Substitutions in an antibody Fv against a Halodesulfurarchaeum CARDB domain-containing protein

The starting design was an antibody Fv, modelled with its loops lying across the strands of a CARDB domain-containing protein from Halodesulfurarchaeum. All structures and outcomes here came from computing and comparing interfaces, and none was measured.

Target sequence: MERRTVLRATGTVLLGLTAGCLGDDEPEFMLRVVNQNFGAGPDGNLTVWVTVSNPGNERQSGTVYVKADLNDDSMVRVRDVTLDAHETTEIQITYDQVYDDVTSFTLDASVEESE

Starting design: VH: EVQLVQSGAEVKKPGESLKISCKGSGYTFKYPYIGWVRQMPGKGLEWMGIIDPVNSDTRYSPSFQGQVTISADKSITTAYLQWSSLKASDTAMYYCARGLDVNYPQDLGLWGQGTLVTVSS VL: DIVMTQTPLSSPVTLGQPASISCRSSQSVLEKGIELLASWLQQRPGQPPRLLIYENSLRASGVPDRFSGSGAGTDFTLKISRVEAEDVGVYYCMQGLLGRATFGGGTKVEIK

Modelled complex:
């Protein structure tokens, strides 16, 4: 008995090796969200899973922003992540909301370089 | 079992230097940050700062910036708190702490046993 | 800076009766719309702090279900449904984001 809304990843910032790469000795921020999903967690509460990957060759830290509209209320939760080169991790956020009582939910997770 | 083990109590005089330690054990380390918390006698808790002991990325509370040095040795998963010149007002219990797990890195779920530092003439 | 203000300062309680501790933050929302959430620590006499509740209402592993937390806006509450002798100590609310924590001043719970 699963209710899954099609997730949309929007607002991706392209950190590029474009033709305009001046001073290309500086490390680029490489962390990215590669999957996001939601459903009932083990406790029956609304739970979000976000998969973050470091495709780069260096350990990096970032902040994952989980922007949600839950039953018409907007909220933002954050998680700090630190990933070794080529590491992938899954983070989990539990909301204080019984999953079967959810009437609407939208989700947009992104990761940015920490301050 | 995951633990943070701190160095033993210290009795010092004003003007002396000191370096205390916090060693992590039993965890395999998607979870780098170690934080330091001060508790003055009879008082509450004060956040001092954090470090990633793998790359030494360090952040201080504004109240403690320039007052202490936080450092680490990644090879032994150990963080340090040090003073170059202790003051009597540095007399306190010092705790290290870590986030609960990879999902809740900012909720201080693991605490060291504390290191009592006494600074008196 | 976020300020966390706790009340009461002291909460003497008869064994088996409930206790309620309040915490108020100076802001309900942080930069970039980040929701402010509270955790609760217990410090028994002579011991280090221990996490009880995180993200307003989630119980840490091994914490009995007589401890519950809630929060809305700037107001956060820790409740102990039936106080036991082992619950004596000082309770702190806190918020901690992006490597920076702010603690409430503490509430001492005692058996009267």
């Amino acid at each position: 008995m699963e209710r899954r809304t099609v997730l949309r990843a929007t607002g991706t910032v392209l950190l590029g090796l474009t033709a305009g790469c001046l001073g290309d000795d500086e490390p680029e921020f490489m962390l990215r969200v590669v999957n996001q999903n939601f459903g009932a967690g083990p406790d029956g509460n609304l739970t979000v899973w976000v998969t973050v990957s470091n495709p780069g060759n260096e350990r990096q830290s970032g902040t994952v922003y989980v922007k949600a509209d839950l039953n018409d209320d907007s909220m933002v939760r954050v998680r700090d992540v630190t990933l070794d080169a080529h590491e992938t991790t899954e983070i989990q956020i539990t909301y204080d909301q019984v999953y079967d009582d959810v009437t609407s939910f939208t989700l947009d997770a992104s990761v940015e370089e920490s301050e | 079992e995951v633990q943070l083990v701190q160095s033993g109590a210290e009795v010092k005089k004003p003007g002396e230097s000191l370096k205390i330690s916090c060693k992590g054990s039993g965890y395999t380390f998607k979870y780098p940050y170690i934080g330091w918390v001060r508790q003055m006698p009879g008082k509450g808790l004060e956040w001092m700062g954090i470090i990633d002991p793998v790359n030494s990325d360090t952040r201080y509370s504004p109240s403690f910036q320039g007052q202490v040095t936080i450092s680490a040795d990644k090879s032994i998963t150990t963080a340090y708190l040090q003073w170059s010149s202790l003051k009597a007002s540095d007399t306190a219990m010092y705790y290290c702490a870590r986030g609960l797990d990879v999902n809740y890195p900012q909720d201080l779920g693991l605490w060291g046993q504390g290191t009592l530092v006494t600074v008196s003439s | 800076d976020i300020v966390m203000t706790q009340t009461p300062l002291s909460s003497p309680v008869t064994l088996g009766q409930p206790a309620s501790i309040s915490c108020r933050s100076s802001q309900s929302v942080l930069e970039k719309g980040i929701e402010l959430l509270a955790s609760w620590l217990q410090q028994r006499p002579g011991q280090p702090p221990r996490l009880l509740i995180y993200e307003n209402s989630l119980r840490a592993s091994g914490v009995p279900d007589r401890f519950s937390g809630s929060g809305a806006g700037t107001d956060f509450t820790l409740k102990i449904s039936r106080v036991e002798a082992e619950d004596v100590g000082v309770y702190y609310c806190m918020q901690g984001l992006l490597g920076r924590a702010t603690f409430g001043g503490g509430t001492k719970v005692e058996i009267k």

Numbering ran sequentially along each chain rather than following an antibody scheme. Light-chain Glu35 and Glu55 formed salt bridges with target Arg77, Glu55 also reached Arg79, and light-chain Ile34 rested against target Tyr65 and Val78. Heavy-chain Asn103, Tyr104 and Gln106, in CDR-H3, engaged the area around target Arg79, Asp80 and Gln92, while heavy-chain Asp52 and Val54, in CDR-H2, met target Arg59.

1. The first trial changed light-chain leucine 37 to histidine, in CDR-L1. Compared with the starting design, our baseline, the variant showed a predicted loss of affinity. The leucine had lain against target Arg77, and the histidine could not be placed reliably. Perhaps a nonpolar side chain suited the arginine's hydrocarbon stem better than a polar ring did.

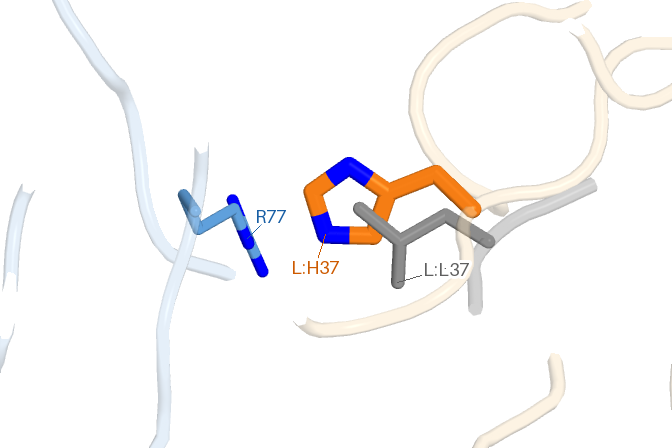
Light-chain leucine 37 to histidine beside target Arg77, with the variant laid onto the earlier pose, the old side chain gray, the new one orange and the target blue. Throughout, dashed lines are the polar contacts of just the one model drawn; the description keeps to bonds found in a majority of the models.

2. Next came heavy-chain valine 54 to isoleucine and light-chain leucine 58 to tyrosine. Carrying both, the modelled complex appeared about as stable as the baseline, and neither was kept. Isoleucine leaned on target Arg59 just as valine had. The tyrosine, in CDR-L2, preserved the contact with target Thr94 and added a hydrogen bond to the Tyr95 backbone, without evident net benefit to the pair.

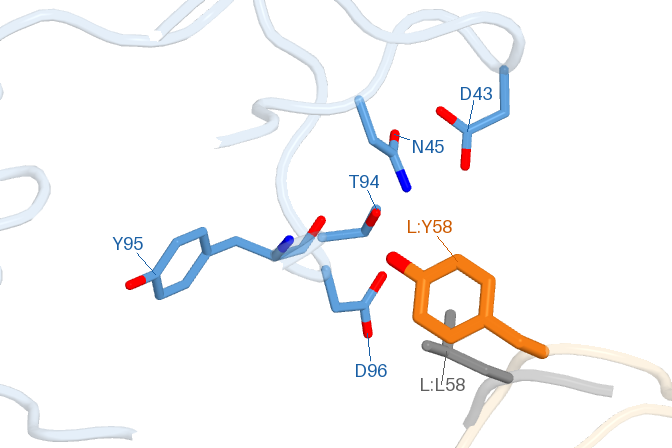
Light-chain leucine 58 to tyrosine, near target Thr94, Tyr95 and Asp96.

3. This trial combined heavy-chain tyrosine 33 to phenylalanine with heavy-chain asparagine 103 to aspartate, and the set was predicted to underperform the baseline. Tyr33 had only grazed target Ser61 and Thr82, whereas Asn103 had hydrogen-bonded to target Arg79 and the Gln92 backbone. The variant's placement was too uncertain to show which substitution mattered.

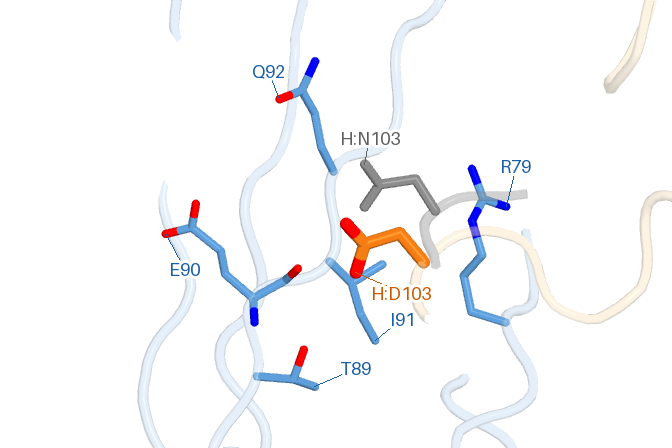
Heavy-chain asparagine 103 to aspartate, near target Arg79, Glu90 and Gln92.

4. With heavy-chain tyrosine 33 to tryptophan, in CDR-H1, the binder showed a large gain in predicted affinity over the baseline. Where tyrosine had scarcely reached target Ser61 and Thr82, tryptophan made a hydrogen bond to Thr82. Its larger ring probably brought a donor within reach of that strand. Although light-chain Glu31 now sat near the like-charged target Glu115, this design became the baseline.

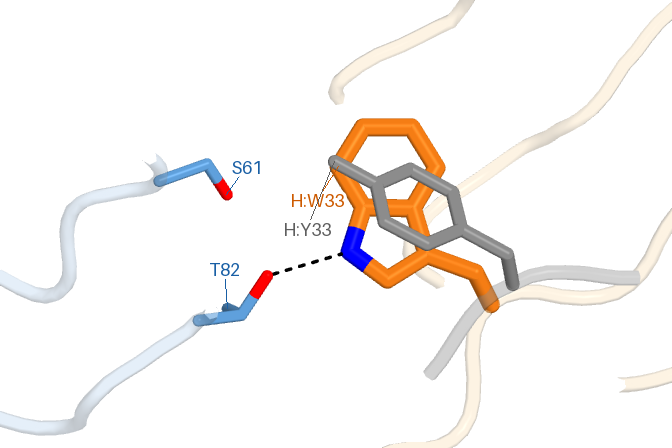
Heavy-chain tyrosine 33 to tryptophan, near target Ser61 and Thr82.

5. Carrying light-chain glycine 99 to arginine, in CDR-L3, the computed complex appeared more stable than the baseline. Glycine had made no lasting contact. Arginine lay against target Asp80, forming a salt bridge and a hydrogen bond from its own backbone, and it also hydrogen-bonded to target Thr82, Ser114 and the Val81 backbone. A long, positive side chain with several donors seemed well matched to this oxygen-rich patch, and it was carried forward.

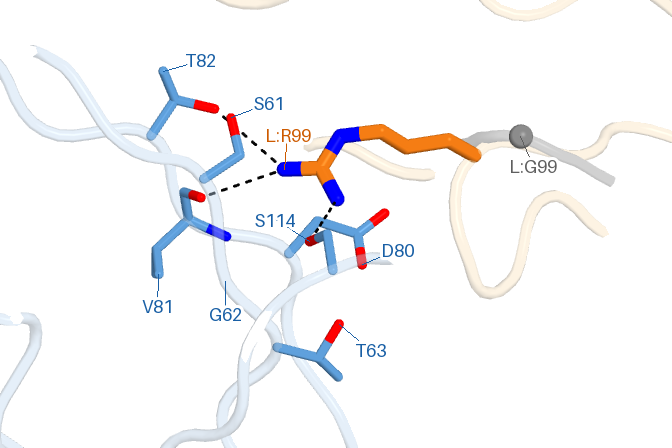
Light-chain glycine 99 to arginine, near target Asp80, Val81, Thr82 and Ser114.

6. Heavy-chain asparagine 103 to aspartate was then paired with light-chain isoleucine 34 to valine, and in the prediction the pair fell below the baseline. Valine still touched target Tyr65 and Val78. Aspartate, however, gave up the bonds to target Arg79 and Gln92, and contacts around Asp80 shifted. Aspartate lacks asparagine's side-chain donor, which could explain both setbacks involving it, though it was never tested alone.

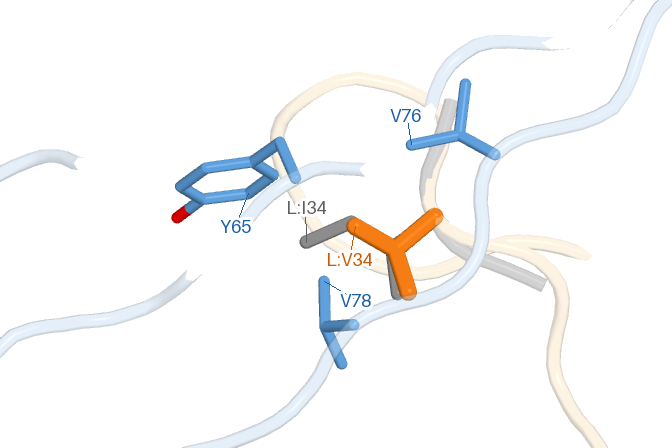
Light-chain isoleucine 34 to valine, near target Tyr65, Val76 and Val78.

7. The binder carrying heavy-chain isoleucine 34 to valine, in CDR-H1, showed essentially no change in predicted affinity from the baseline. Neither residue held a contact with the target, so trimming one carbon presumably went unnoticed at the interface. Isoleucine stayed.

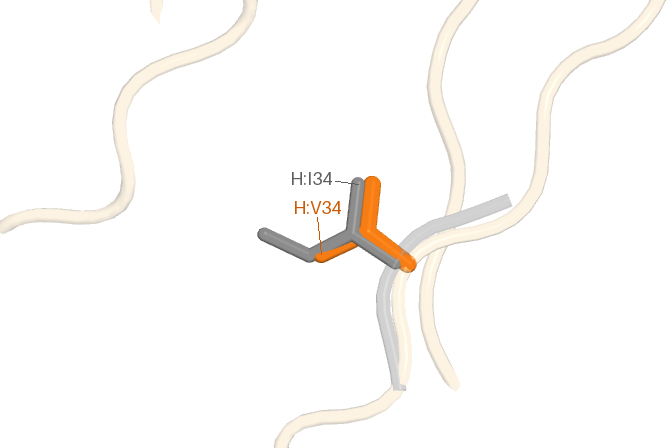
Heavy-chain isoleucine 34 to valine, with no target residue close enough to draw.

8. With heavy-chain valine 54 to tyrosine, the modelled complex appeared far less stable than the baseline. Tyrosine still rested on target Arg59, but heavy-chain Trp33 lost its hydrogen bond to target Thr82, and light-chain Arg99 lost hydrogen bonds to target Asp80 and Val81. Accommodating the bulky ring may have nudged the other loops off that strand.

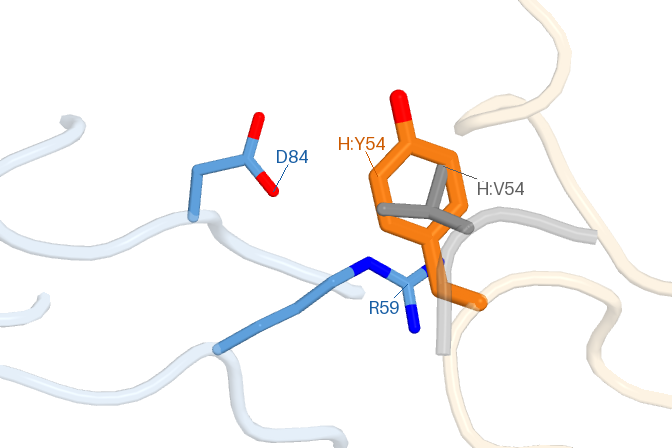
Heavy-chain valine 54 to tyrosine, near target Arg59 and Asp84.

9. The next set was heavy-chain asparagine 55 to lysine and light-chain arginine 99 to histidine, and its computed standing was far below the baseline. Asn55 had lain against target Arg59, while lysine only brushed Ser61. Histidine reduced the arginine's network to a hydrogen bond with target Asp80. Heavy-chain Asp52 and Trp33 also lost their bonds to target Arg59 and Thr82, respectively. Repulsion between lysine and target Arg59, and histidine's shorter reach, could both have contributed.

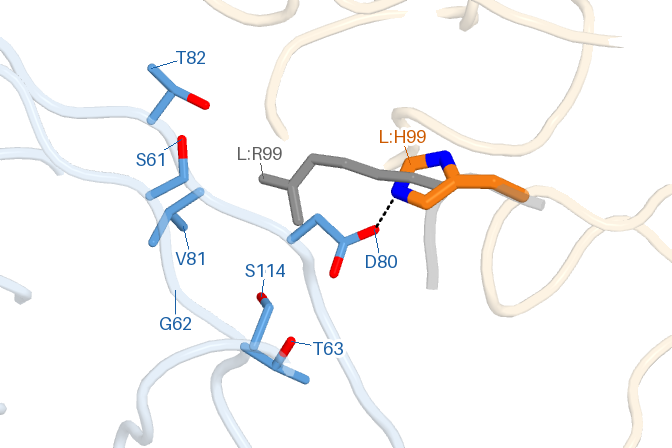
Light-chain arginine 99 to histidine, near target Asp80, Val81, Thr82 and Ser114.

10. Changing heavy-chain proline 105 to glycine, in CDR-H3, lowered the expected affinity relative to the baseline. Proline had sat against target Asp80, and glycine made no consistent contact. Nearby, heavy-chain Asn103 lost its hydrogen bonds to target Arg79 and Gln92. Proline restricts a backbone and glycine frees it, so the ring may have helped hold the loop in shape.

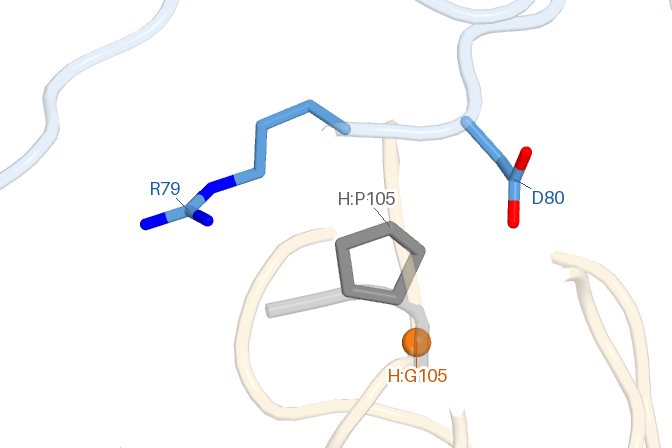
Heavy-chain proline 105 to glycine, near target Arg79 and Asp80.

11. Carrying heavy-chain valine 54 to glutamine and heavy-chain proline 105 to tyrosine, the complex was predicted to be much less stable than the baseline. The two positions kept their target partners, Arg59 and Asp80, while heavy-chain Asn103 lost its bond to the target Gln92 backbone. Removing proline may again have disturbed the loop, but the contacts hardly explained so large a drop.

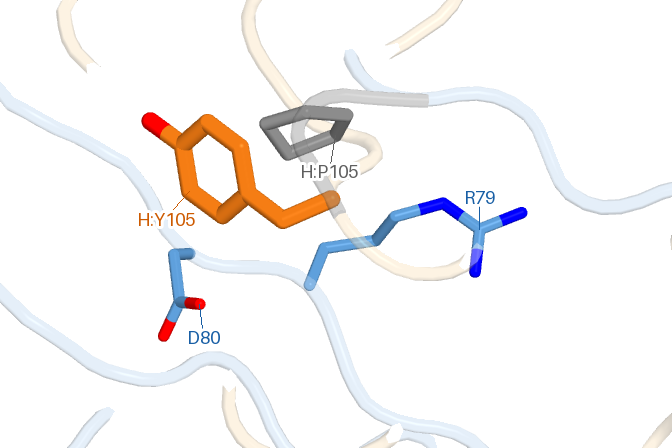
Heavy-chain proline 105 to tyrosine, near target Arg79 and Asp80.

12. This trial joined heavy-chain valine 102 to tryptophan with light-chain leucine 98 to phenylalanine, and the set was computed to outperform the baseline. In CDR-H3, tryptophan only skimmed the target near Thr89, much as valine had. In CDR-L3, leucine had made glancing contact with target Thr63 and Asp80, whereas phenylalanine settled onto Thr63, Tyr65 and Val78. Light-chain Gly33 and Ile34 gained contacts with target Val76, while light-chain Lys32 let go of target Tyr65 and Glu112. An aromatic ring covering a largely nonpolar patch was a plausible explanation, but neither substitution was isolated. Both entered the baseline.

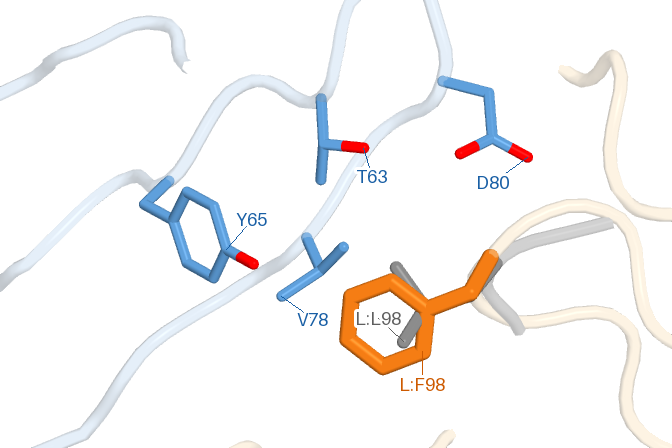
Light-chain leucine 98 to phenylalanine, near target Thr63, Tyr65, Val78 and Asp80.

13. With heavy-chain tyrosine 104 to alanine and light-chain phenylalanine 98 to tyrosine, the binder showed a large predicted loss of affinity against the baseline. The new tyrosine kept phenylalanine's partners, but alanine lost the contact with target Arg79. Light-chain Glu55 also lost its salt bridge to target Arg77. Uncovering Arg79 seemed the likelier cause, although a cost from the added hydroxyl at light-chain position 98 could not be excluded.

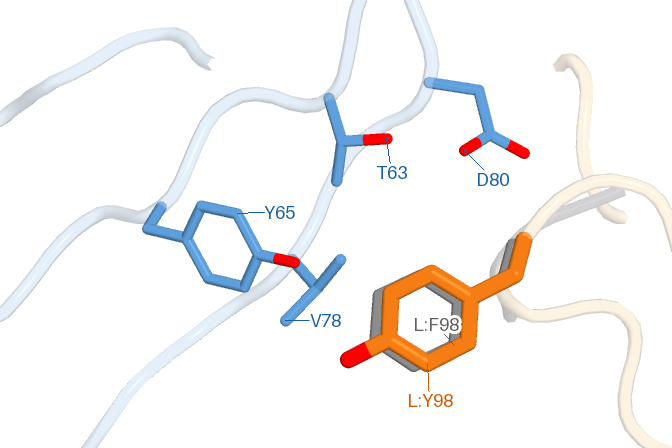
Light-chain phenylalanine 98 to tyrosine, near target Thr63, Tyr65, Val78 and Asp80.

14. Carrying heavy-chain valine 54 to glutamate, the modelled complex appeared about as stable as the baseline, so valine remained. Glutamate rested on target Arg59 as valine had, forming no salt bridge despite the opposite charges. The position apparently tolerated a flexible acidic side chain without profiting from its charge.

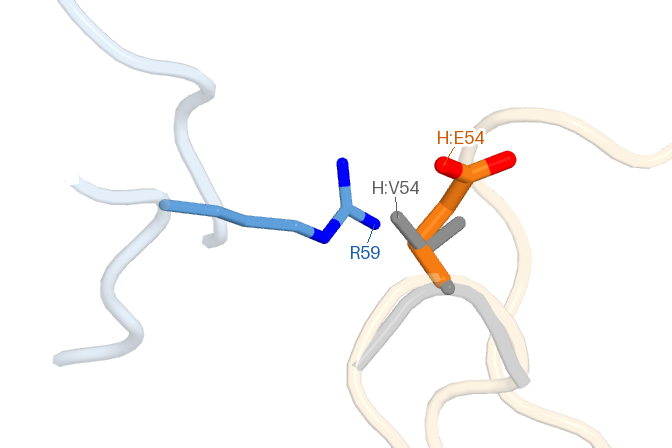
Heavy-chain valine 54 to glutamate, beside target Arg59.

15. The substitution of heavy-chain arginine 59 to tyrosine, in CDR-H2, was predicted to underperform the baseline. This binder arginine had lightly touched target Ser114 and Glu115, and tyrosine made fuller contact with Glu115. Closer contact therefore brought no advantage, and one possible reason was the removal of a positive charge near the glutamate.

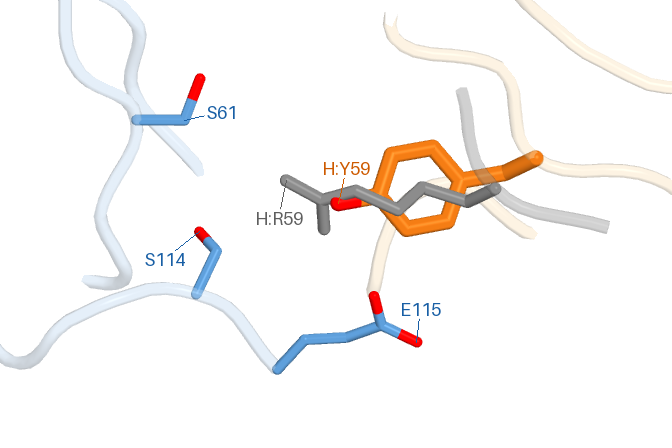
Heavy-chain arginine 59 to tyrosine, near target Ser61, Ser114 and Glu115.

16. With heavy-chain arginine 59 to histidine, the binder showed little change in computed affinity from the baseline, and arginine was retained. Histidine just brushed target Glu115, and heavy-chain Lys30 gained a contact with target Glu87. Because histidine is mostly neutral, charge alone was unlikely to explain the previous trial. Tyrosine's larger ring may have mattered more.

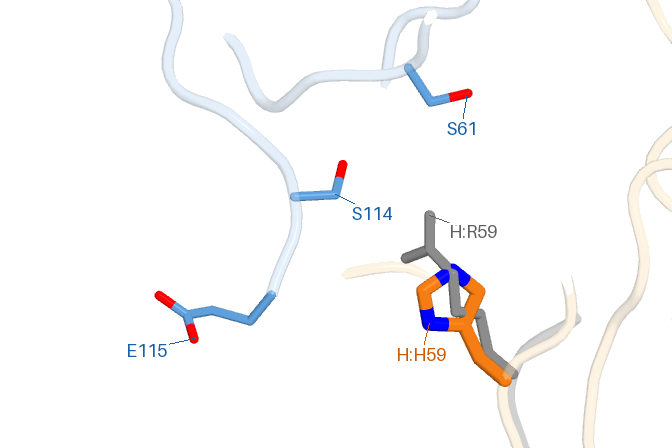
Heavy-chain arginine 59 to histidine, near target Ser61, Ser114 and Glu115.

17. Carrying heavy-chain asparagine 55 to glutamate and heavy-chain tryptophan 102 to leucine, the predicted complex appeared less stable than the baseline. Glutamate stayed against target Arg59, and leucine, like tryptophan, hardly met the target near Thr89. Yet light-chain Gly33 and Ile34 lost the contacts with target Val76 acquired in trial 12. This hinted that tryptophan influenced how the whole Fv sat, though the glutamate could also have been responsible.

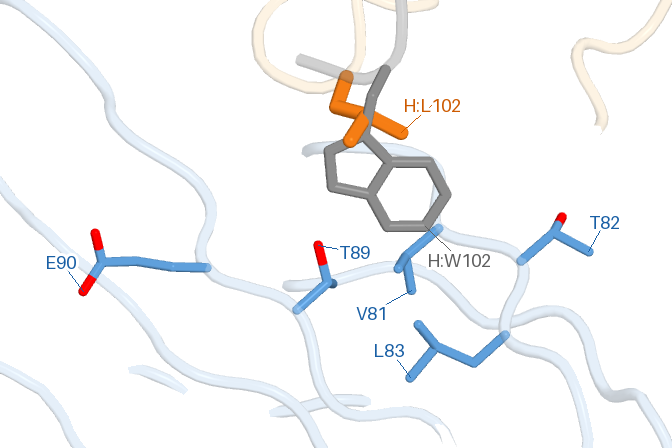
Heavy-chain tryptophan 102 to leucine, near target Val81, Thr89 and Glu90.

The best design was therefore the one from trial 12, predicted to be far better than the start. It carried heavy-chain Trp33 and Trp102 together with light-chain Phe98 and Arg99.

Final design: VH: EVQLVQSGAEVKKPGESLKISCKGSGYTFKYPWIGWVRQMPGKGLEWMGIIDPVNSDTRYSPSFQGQVTISADKSITTAYLQWSSLKASDTAMYYCARGLDWNYPQDLGLWGQGTLVTVSS VL: DIVMTQTPLSSPVTLGQPASISCRSSQSVLEKGIELLASWLQQRPGQPPRLLIYENSLRASGVPDRFSGSGAGTDFTLKISRVEAEDVGVYYCMQGLFRRATFGGGTKVEIK

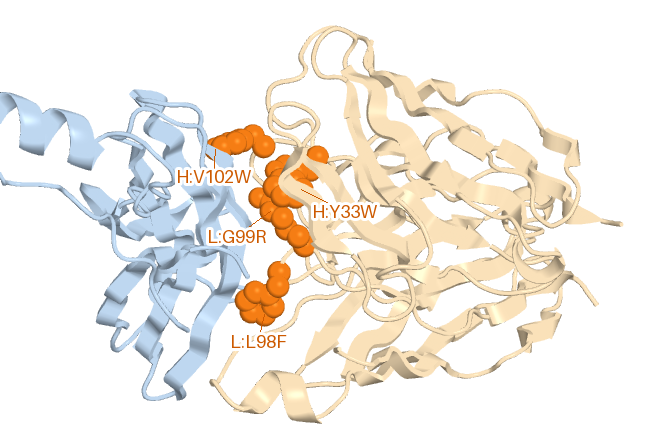
The whole final complex, with the target pale blue, the binder pale orange and the side chains that differ from the start as orange spheres.

So what did this target want? The predictions favored hydrogen-bond donors that reached its strand from Asp80 to Thr82, namely tryptophan at heavy-chain 33 and arginine at light-chain 99, each supported by a single substitution. They also favored phenylalanine at light-chain 98, over target Thr63, Tyr65 and Val78, in combination with tryptophan at heavy-chain 102. In the favored design, target arginines met both an acid and a packing surface: heavy-chain Asp52 and Val54 for Arg59, light-chain Glu35, Glu55 and Leu37 for Arg77, and light-chain Glu55 with heavy-chain Tyr104 for Arg79.

The predictions disfavored tyrosine at heavy-chain 54 or 59, histidine at light-chain 37, and replacing the rigid heavy-chain Pro105. On the less certain evidence of paired substitutions, they also favored keeping the neutral amides of heavy-chain Asn55 and Asn103 and the aromatic ring of heavy-chain Tyr104.